# Reading the substitutions in a minibinder against ribosomal protein uS9c

The target, small ribosomal subunit protein uS9c: MFIGKGRRKRAIARISLLPKPLEASDSTYSCTINGQPLQSYFHNDPFSLLTVEGPFKLLSDQEHPFLDVDVKVRGGGLSSQAEAIRLGVSKALVAMQPPLRHLLREQGFLTSDARRKERKKYGLKKARKASQFSKR

The starting minibinder, 92 residues long: EIEFDDLDFDDPEQMRRFERQELRRRRRAIRNGEWDFDADEVELIAQEPIENIPDPELRNDPEYRREYREARRALRRHPRNLPEPVRRALRQ

In silico complex, binder last:
């Protein structure tokens, strides 16, 4: 079992990844957030749902075991919670398979909030040109 | 004071202590105009009764309920330091 913690603004999240043998099925992961399925938890915020799904969709091109994912998240709004979960999931994935670090970093999934600076910290701190993928 | 990396999410006393220290930090940030809420979080706080918070662990937590009330009060006192979407929501 692999643990990842993520934090975004006021949201805090702990992710537990339990790898399991891959079954002959359509699904390669199952994600539960605070006792609810991922899609039920973010039902009214589809952009946040896509945010959390990002690392898992990135993995669809990789060999990996079935992932039984459990998340506890508190604080913030749904958007901040989704970003905290994404960071925590990405950290837990790196703990499971260290070579994934480069792939996840390339997509910005391991970046803490401090470098992104929507607050207009100018110079090196102005909002970096987000990759076109961070918009997706 | 508990660091986030050391926080045990399964220890209720640690969670309560961490949330109290975060409440103090949030109140200071709002007073100083150092905004670190996102727009949908602030819109939620400004517009919705706490009963509409989607996370039942938060909505029923007494410490979060206190923080929610205090954040709403602080946001109403300092609207000029808020992002434009949030100021619009508070004016409604």
């Amino acid at each position: 079992m692999f643990i990842g913690k993520g934090r975004r603004k006021r949201a805090i999240a702990r992710i537990s990844l339990l790898p399991k043998p891959l079954e002959a099925s359509d699904s390669t992961y199952s994600c539960t957030i605070n006792g609810q399925p991922l899609q039920s938890y973010f039902h009214n915020d589809p952009f946040s749902l896509l945010t959390v799904e990002g690392p898992f969709k990135l993995l669809s091109d990789q060999e990996h075991p079935f992932l039984d994912v459990d998340v506890k998240v508190r604080g913030g709004g749904l958007s901040s919670q989704a970003e905290a979960i994404r960071l925590g999931v990405s950290k837990a994935l790196v703990a499971m398979q260290p070579p994934l670090r480069h792939l996840l970093r390339e997509q910005g999934f391991l970046t803490s909030d401090a470098r992104r600076k929507e607050r207009k910290k100018y110079g090196l701190k102005k909002a970096r040109k987000a990759s076109q993928f961070s918009k997706r | 004071e508990i660091e986030f990396d050391d926080l045990d999410f399964d220890d209720p006393e640690q969670m309560r202590r961490f949330e109290r220290q975060e409440l103090r930090r949030r109140r200071r940030a709002i007073r100083n105009g150092e905004w670190d809420f996102d727009a949908d979080e602030v819109e939620l706080i400004a517009q919705e009764p706490i009963e509409n918070i989607p996370d039942p662990e938060l909505r029923n937590d007494p410490e979060y309920r206190r923080e929610y009330r205090e954040a709403r009060r602080a946001l109403r006192r300092h609207p000029r330091n808020l992002p434009e979407p949030v100021r619009r929501a508070l004016r409604q």

The site is strongly basic. Target strands present K5, R7, R14, K72 and R74 around a small nonpolar patch at G6, I12 and A13. Nearby are a target loop carrying K9 and R10, and the glycines G75 to G77, which lead into a helix at L78, S79 and S80.

The starting binder covers the patch with F4, F9 and F18, and pairs D10, E22 and E41 with basic side chains. Each mutant is built on the baseline, meaning the best design so far. All structures and outcomes here are computed, and none has been tested at the bench.

## 1. R26L

R26L is predicted to stabilize the complex greatly. In the binder's first helix, R26 only grazes target R10, whereas leucine rests against it, probably replacing charge repulsion with nonpolar contact. The binder also shifts, so its D38 and E41 gain hydrogen bonds to the backbone of target G77 and G76, respectively. This mutant becomes the baseline.

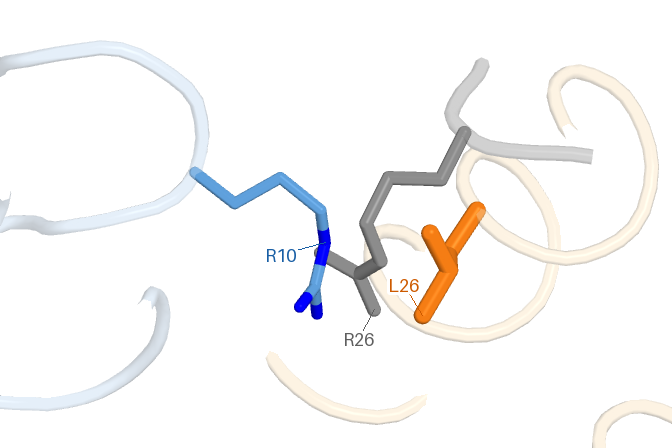
R26L beside target R10, with the old side chain in gray, the new one in orange and the target in blue. The close-ups each come from a single predicted structure, whose polar contacts are dashed; the text counts only contacts that most of the models share.

## 2. F4L, D36E, D55T

Together, F4L, D36E and D55T are predicted to destabilize the complex. Binder F4 lies across target K5, G6, R7 and I12; the smaller leucine keeps the backbone hydrogen bond to K5 but loses G6 and R7. T55 gives up a salt bridge to target R74, while position 36 skims target K9 either way. The binder moves, and its D40 loses hold of target G77 and L78. Any of these losses could be responsible.

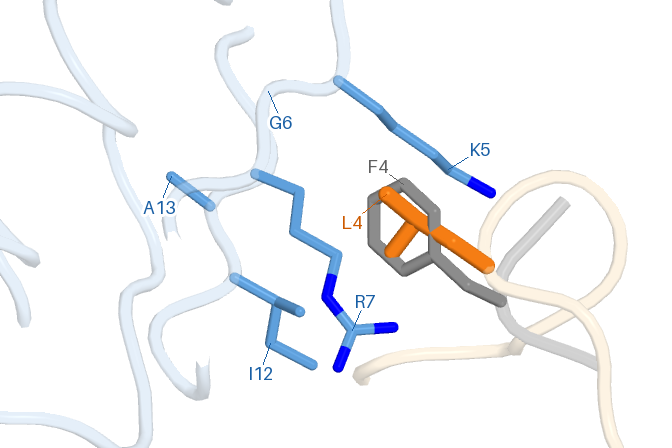
F4L with target K5, G6, R7, I12 and A13.

## 3. E22F, L23F, E41G

The prediction for E22F, L23F and E41G is a less stable complex. F22 touches target R10 but cannot replace the glutamate's salt bridges to target R7 and R10, and F23 finds no lasting contact. G41 loses both a salt bridge to target R10 and a hydrogen bond to target G76. The binder shifts and picks up other contacts, which apparently do not repay the loss of the acids.

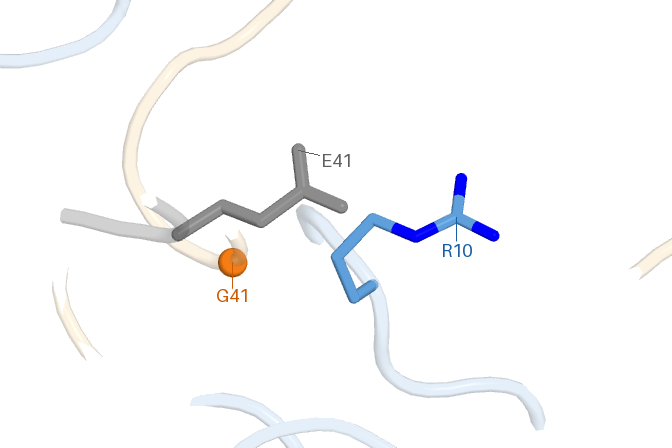
E41G near target R10, with the old binder overlaid on the new pose.

## 4. D40L

On its own, D40L is predicted to destabilize the complex severely. In the baseline, D40 of the binder's second helix sits against target G77 and hydrogen-bonds to the backbone of target L78. The mutant cannot be placed reliably. A short carboxylate suits the exposed backbone amides at the start of a helix, and leucine's inability to bond to them is a likely cause.

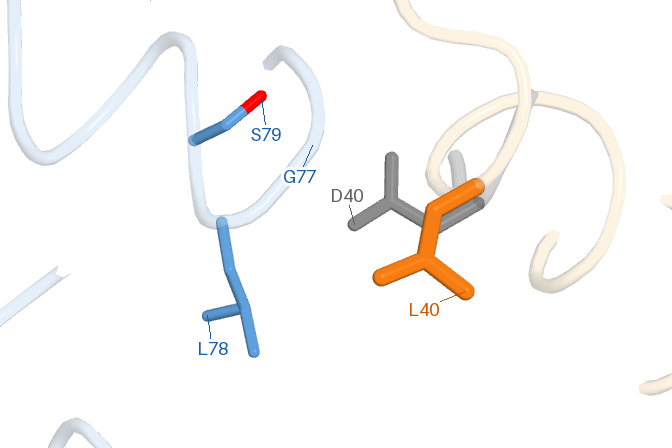
D40L superimposed on the earlier pose, with target G77, L78 and S79.

## 5. L23A

Trimming the first helix with L23A is predicted to destabilize the complex. L23 only brushes target R10, alanine makes no persistent contact, and binder F37 now leans on that arginine. These contacts hardly explain the result; perhaps leucine supports the binder's own fold.

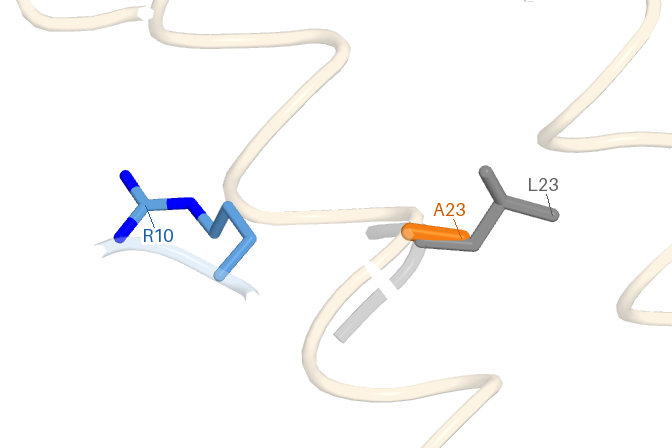
L23A and target R10.

## 6. D5S, D6E

D5S with D6E leaves predicted stability about the same. The binder adopts a different pose, in which the backbone hydrogen bond from position 5 and the glancing contact from position 6 both move from target K5 to target R14. Neither loop aspartate seems essential, but the substitutions are not carried forward.

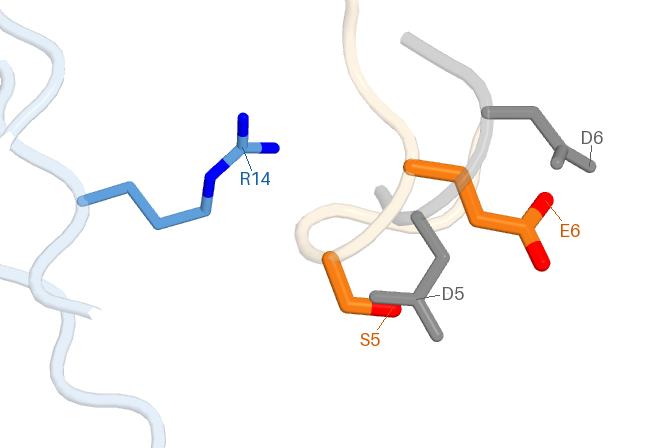
D5S and D6E near target R14, with the old binder overlaid on the new pose.

## 7. D10S, D40S

Combining D10S and D40S is predicted to destabilize the complex greatly. Binder D10 had bridged target R14 and K72, while D40 held the backbone of target L78. Serine can hydrogen-bond but is shorter and uncharged, which may be why no dependable binding mode emerges. The two effects cannot be separated here.

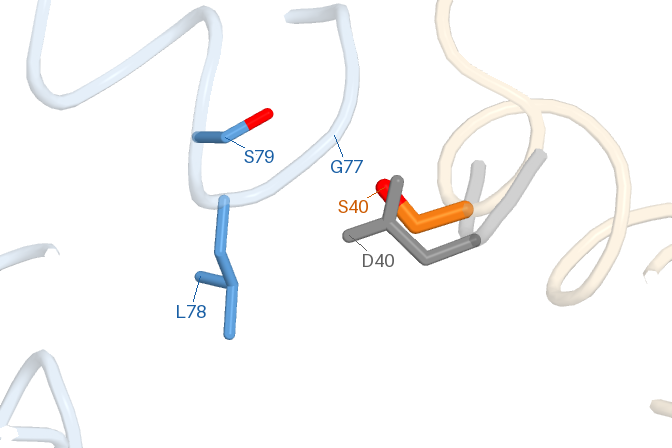
D40S superimposed on the earlier pose, with target G77, L78 and S79.

## 8. L7W, D10Y

A large destabilization is predicted for L7W plus D10Y. Binder L7 bonds to target K5 through the backbone, which tryptophan could in principle also do, though its bulk may disturb the loop. Tyrosine lacks the charge that D10 offers target R14 and K72. The mutant's placement is too uncertain to confirm either idea.

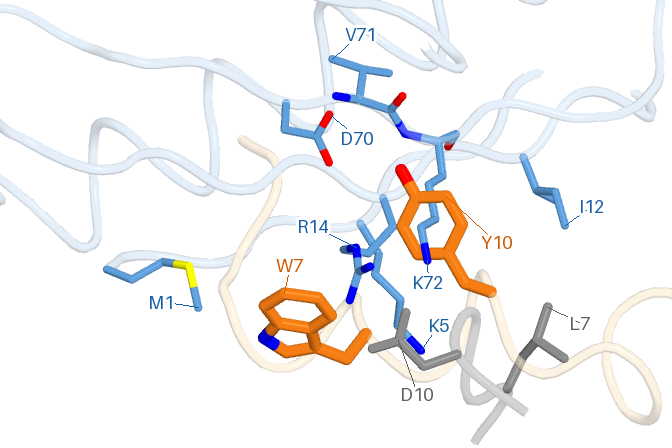
D10Y and L7W superimposed on the earlier pose, with target M1, K5, I12, R14, D70, V71 and K72.

## 9. F4D, E19K

The F4D, E19K pair is predicted to destabilize the complex sharply. Aspartate removes the ring covering target K5, G6, R7 and I12, and lysine puts a positive charge where E19 lay against target R74. No convincing pose remains, and lost packing and repulsion are both plausible reasons.

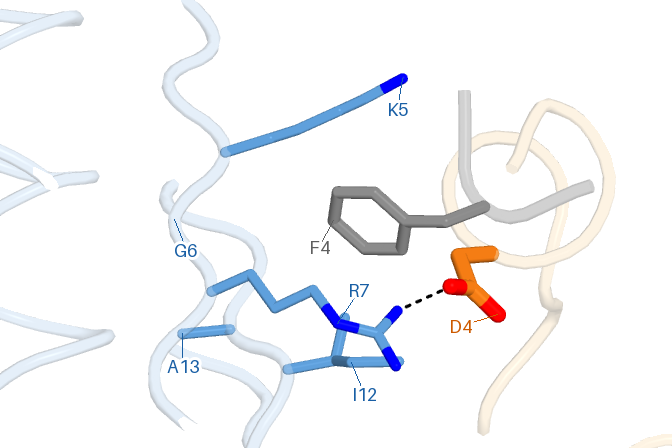
F4D with target K5, G6, R7, I12 and A13.

## 10. L7D, D55Q

With L7D and D55Q, the complex is predicted to be far less stable, and the new contacts cannot be read with confidence. Aspartate may unsettle the binder loop whose backbone bonds to target K5. Neutral glutamine cannot keep the salt bridge from D55 to target R74.

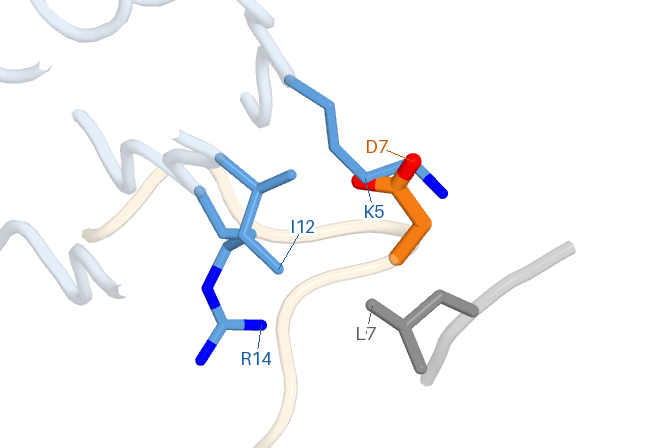
L7D superimposed on the earlier pose, with target K5, I12 and R14.

## 11. L23D, D38Q, D55Q

L23D, D38Q and D55Q are predicted to destabilize the complex heavily, leaving the binder's position unresolved. Binder D38 had formed a salt bridge to target K9 and hydrogen bonds to target S80 and the G77 backbone. Glutamine is longer and neutral, so it probably fits poorly. However, D55Q also removes a partner of target R74, and L23D replaces a leucine that mattered in mutant 5.

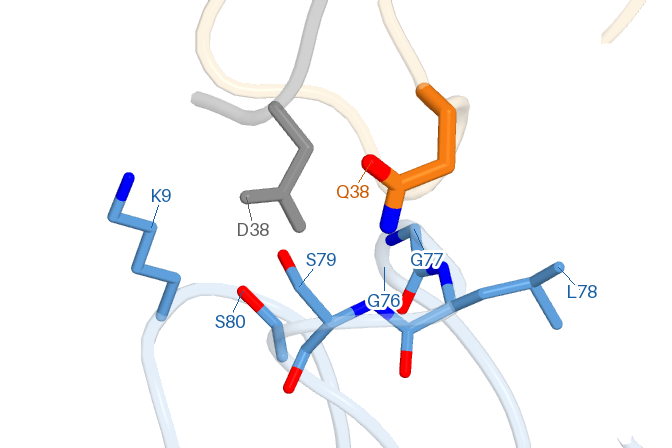
D38Q superimposed on the earlier pose, with target K9 and G76 through S80.

## 12. D38L

D38L alone is predicted to destabilize the complex greatly. Leucine resembles aspartate in shape, but its side chain cannot pair with target K9 or hydrogen-bond to target G77 and S80. No trustworthy pose is found, suggesting that this binder loop position depends on polar chemistry more than on filling space.

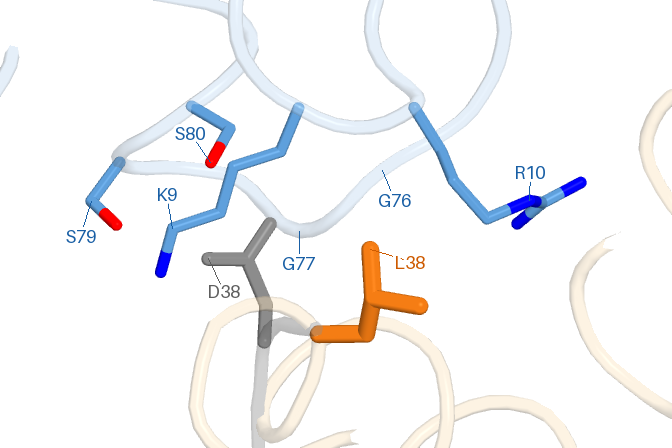
D38L superimposed on the earlier pose, with target K9, R10, G76, G77, S79 and S80.

## 13. E43A, I45L

E43A and I45L are predicted to stabilize the complex. Neither position has a lasting target contact before or after, so the contacts give no explanation. Alanine and leucine both favor helices and might steady the binder's second helix, which carries D40 and E41. Both substitutions join R26L in the baseline.

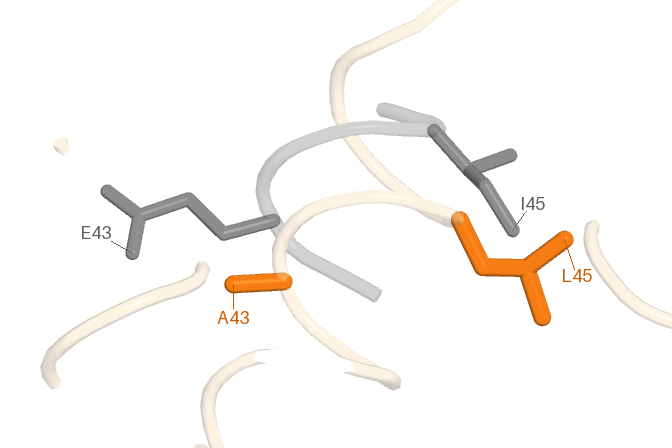
E43A and I45L, with no target residue close enough to draw.

## 14. D40A

For D40A, the predicted destabilization is large. Alanine loses the aspartate's contacts with target G77 and L78. As the binder shifts, its E19 and D38 also lose their salt bridges to target R74 and K9, respectively. Since small alanine and bulkier leucine both fare badly, the missing carboxylate is a likelier cause than crowding.

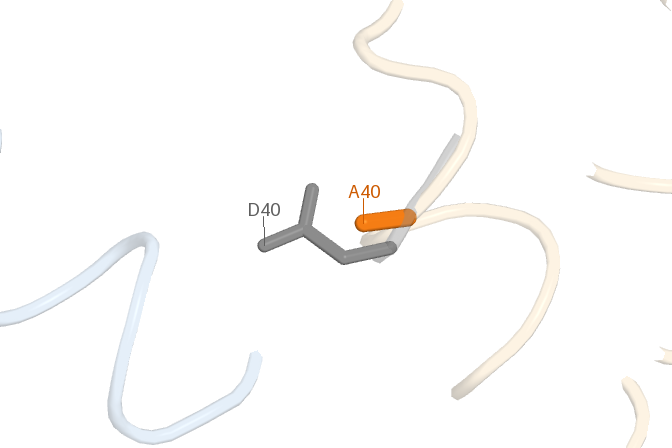
D40A with the old binder overlaid on the new pose and no target residue close enough to draw.

## 15. F18D, L26W, E41H

Introducing F18D, L26W and E41H is predicted to destabilize the complex severely. Aspartate replaces a ring resting on target I12, tryptophan adds bulk where leucine met target R10, and mostly neutral histidine replaces an acid paired with that arginine. Without a reliable pose, the cost cannot be assigned among them.

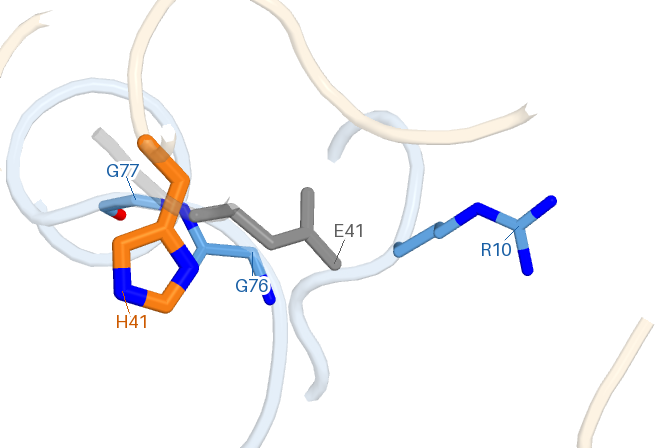
E41H with target R10, G76 and G77.

## 16. M15L, D38Y, E41H

A much less stable complex is predicted for M15L, D38Y and E41H, with no well-defined binding mode. M15 had lain against target R74, while D38 and E41 paired with target K9 and R10. Losing the aspartate could be enough, judging by D38L, though the other substitutions may contribute.

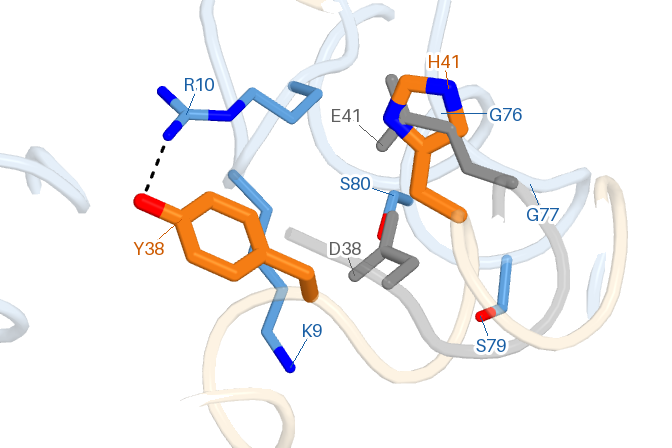
D38Y and E41H with target K9, R10, G76, G77, S79 and S80.

## 17. F4E

The single substitution F4E is predicted to destabilize the complex greatly, and the binder has no clear placement. An acid might seem a good match for target K5 and R7, but F4 also covers target G6 and I12. Together with the mutants containing F4L and F4D, this suggests that the spot needs a broad nonpolar face.

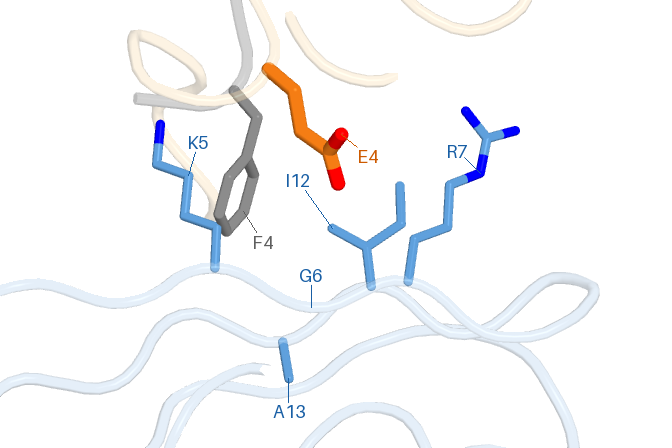
F4E with target K5, G6, R7, I12 and A13.

## 18. R31E, Q47G, A71I

As a group, R31E, Q47G and A71I are predicted to stabilize the complex. They lie in the binder's first, second and fourth helices, and none touches the target consistently before or after. Binder D38 does gain contact with target G76. A subtle adjustment of the fold or a more negative net charge might help, but no substitution can be singled out. All three enter the baseline.

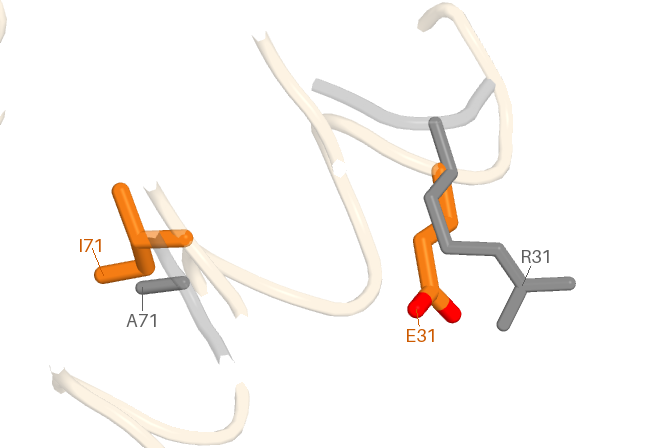
R31E and A71I with the old binder overlaid on the new pose and no target residue close enough to draw.

## 19. F9T, M15R, D40E

F9T, M15R and D40E are predicted to destabilize the complex strongly, and no credible pose results. Threonine is probably too small to replace F9 across target K5, I12, A13 and R14. Arginine brings positive charge to where M15 grazed target I12 and R74. Glutamate keeps the charge of D40 but may be too long for its bond to the target L78 backbone.

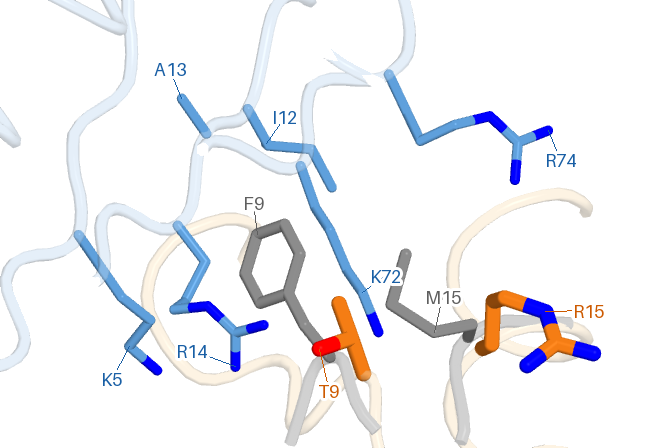
F9T and M15R superimposed on the earlier pose, with target K5, I12, A13, R14, K72 and R74.

## What this target wants from a binder

The best design is mutant 18, which carries R26L, R31E, E43A, I45L, Q47G and A71I. It has a confidently modelled interface and is predicted to form a far more stable complex than the starting design.

Its sequence: EIEFDDLDFDDPEQMRRFERQELRRLRRAIENGEWDFDADEVALLAGEPIENIPDPELRNDPEYRREYREIRRALRRHPRNLPEPVRRALRQ

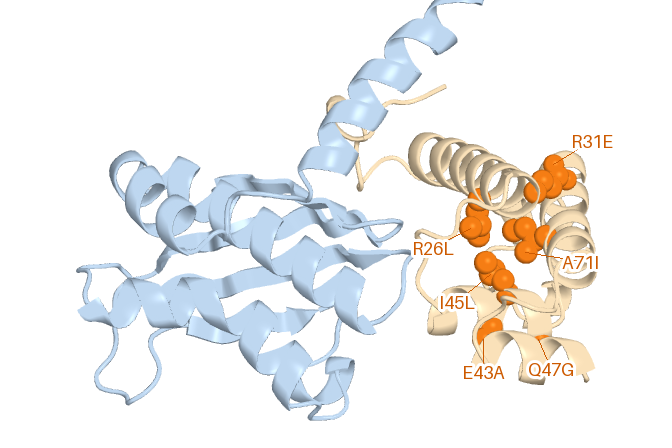
The final complex, with the target pale blue, the binder pale orange and the side chains that differ from the start as orange spheres.

The predictions favor an aromatic patch flanked by acids. Binder F4, F9 and F18 gather around target I12, while positions 4, 5 and 7 make backbone hydrogen bonds to target K5. Among the binder's acids, D10 pairs with target R14 and K72, E19 with target R74, E22 with target R7 and R10, D36 with target K9, and E41 with target R10.

Single substitutions give the firmest guidance. They favor phenylalanine at binder position 4, leucines at 23 and 26, and aspartates at 38 and 40, where the target's glycine loop enters its helix. Support for the other interface positions comes from modelled contacts and combined mutants.

The predictions argue against arginine at position 26, nonpolar replacements for D38 or D40, and an acid in place of F4, however basic the surroundings look. With those anchors intact, positions away from the interface can still improve predicted stability.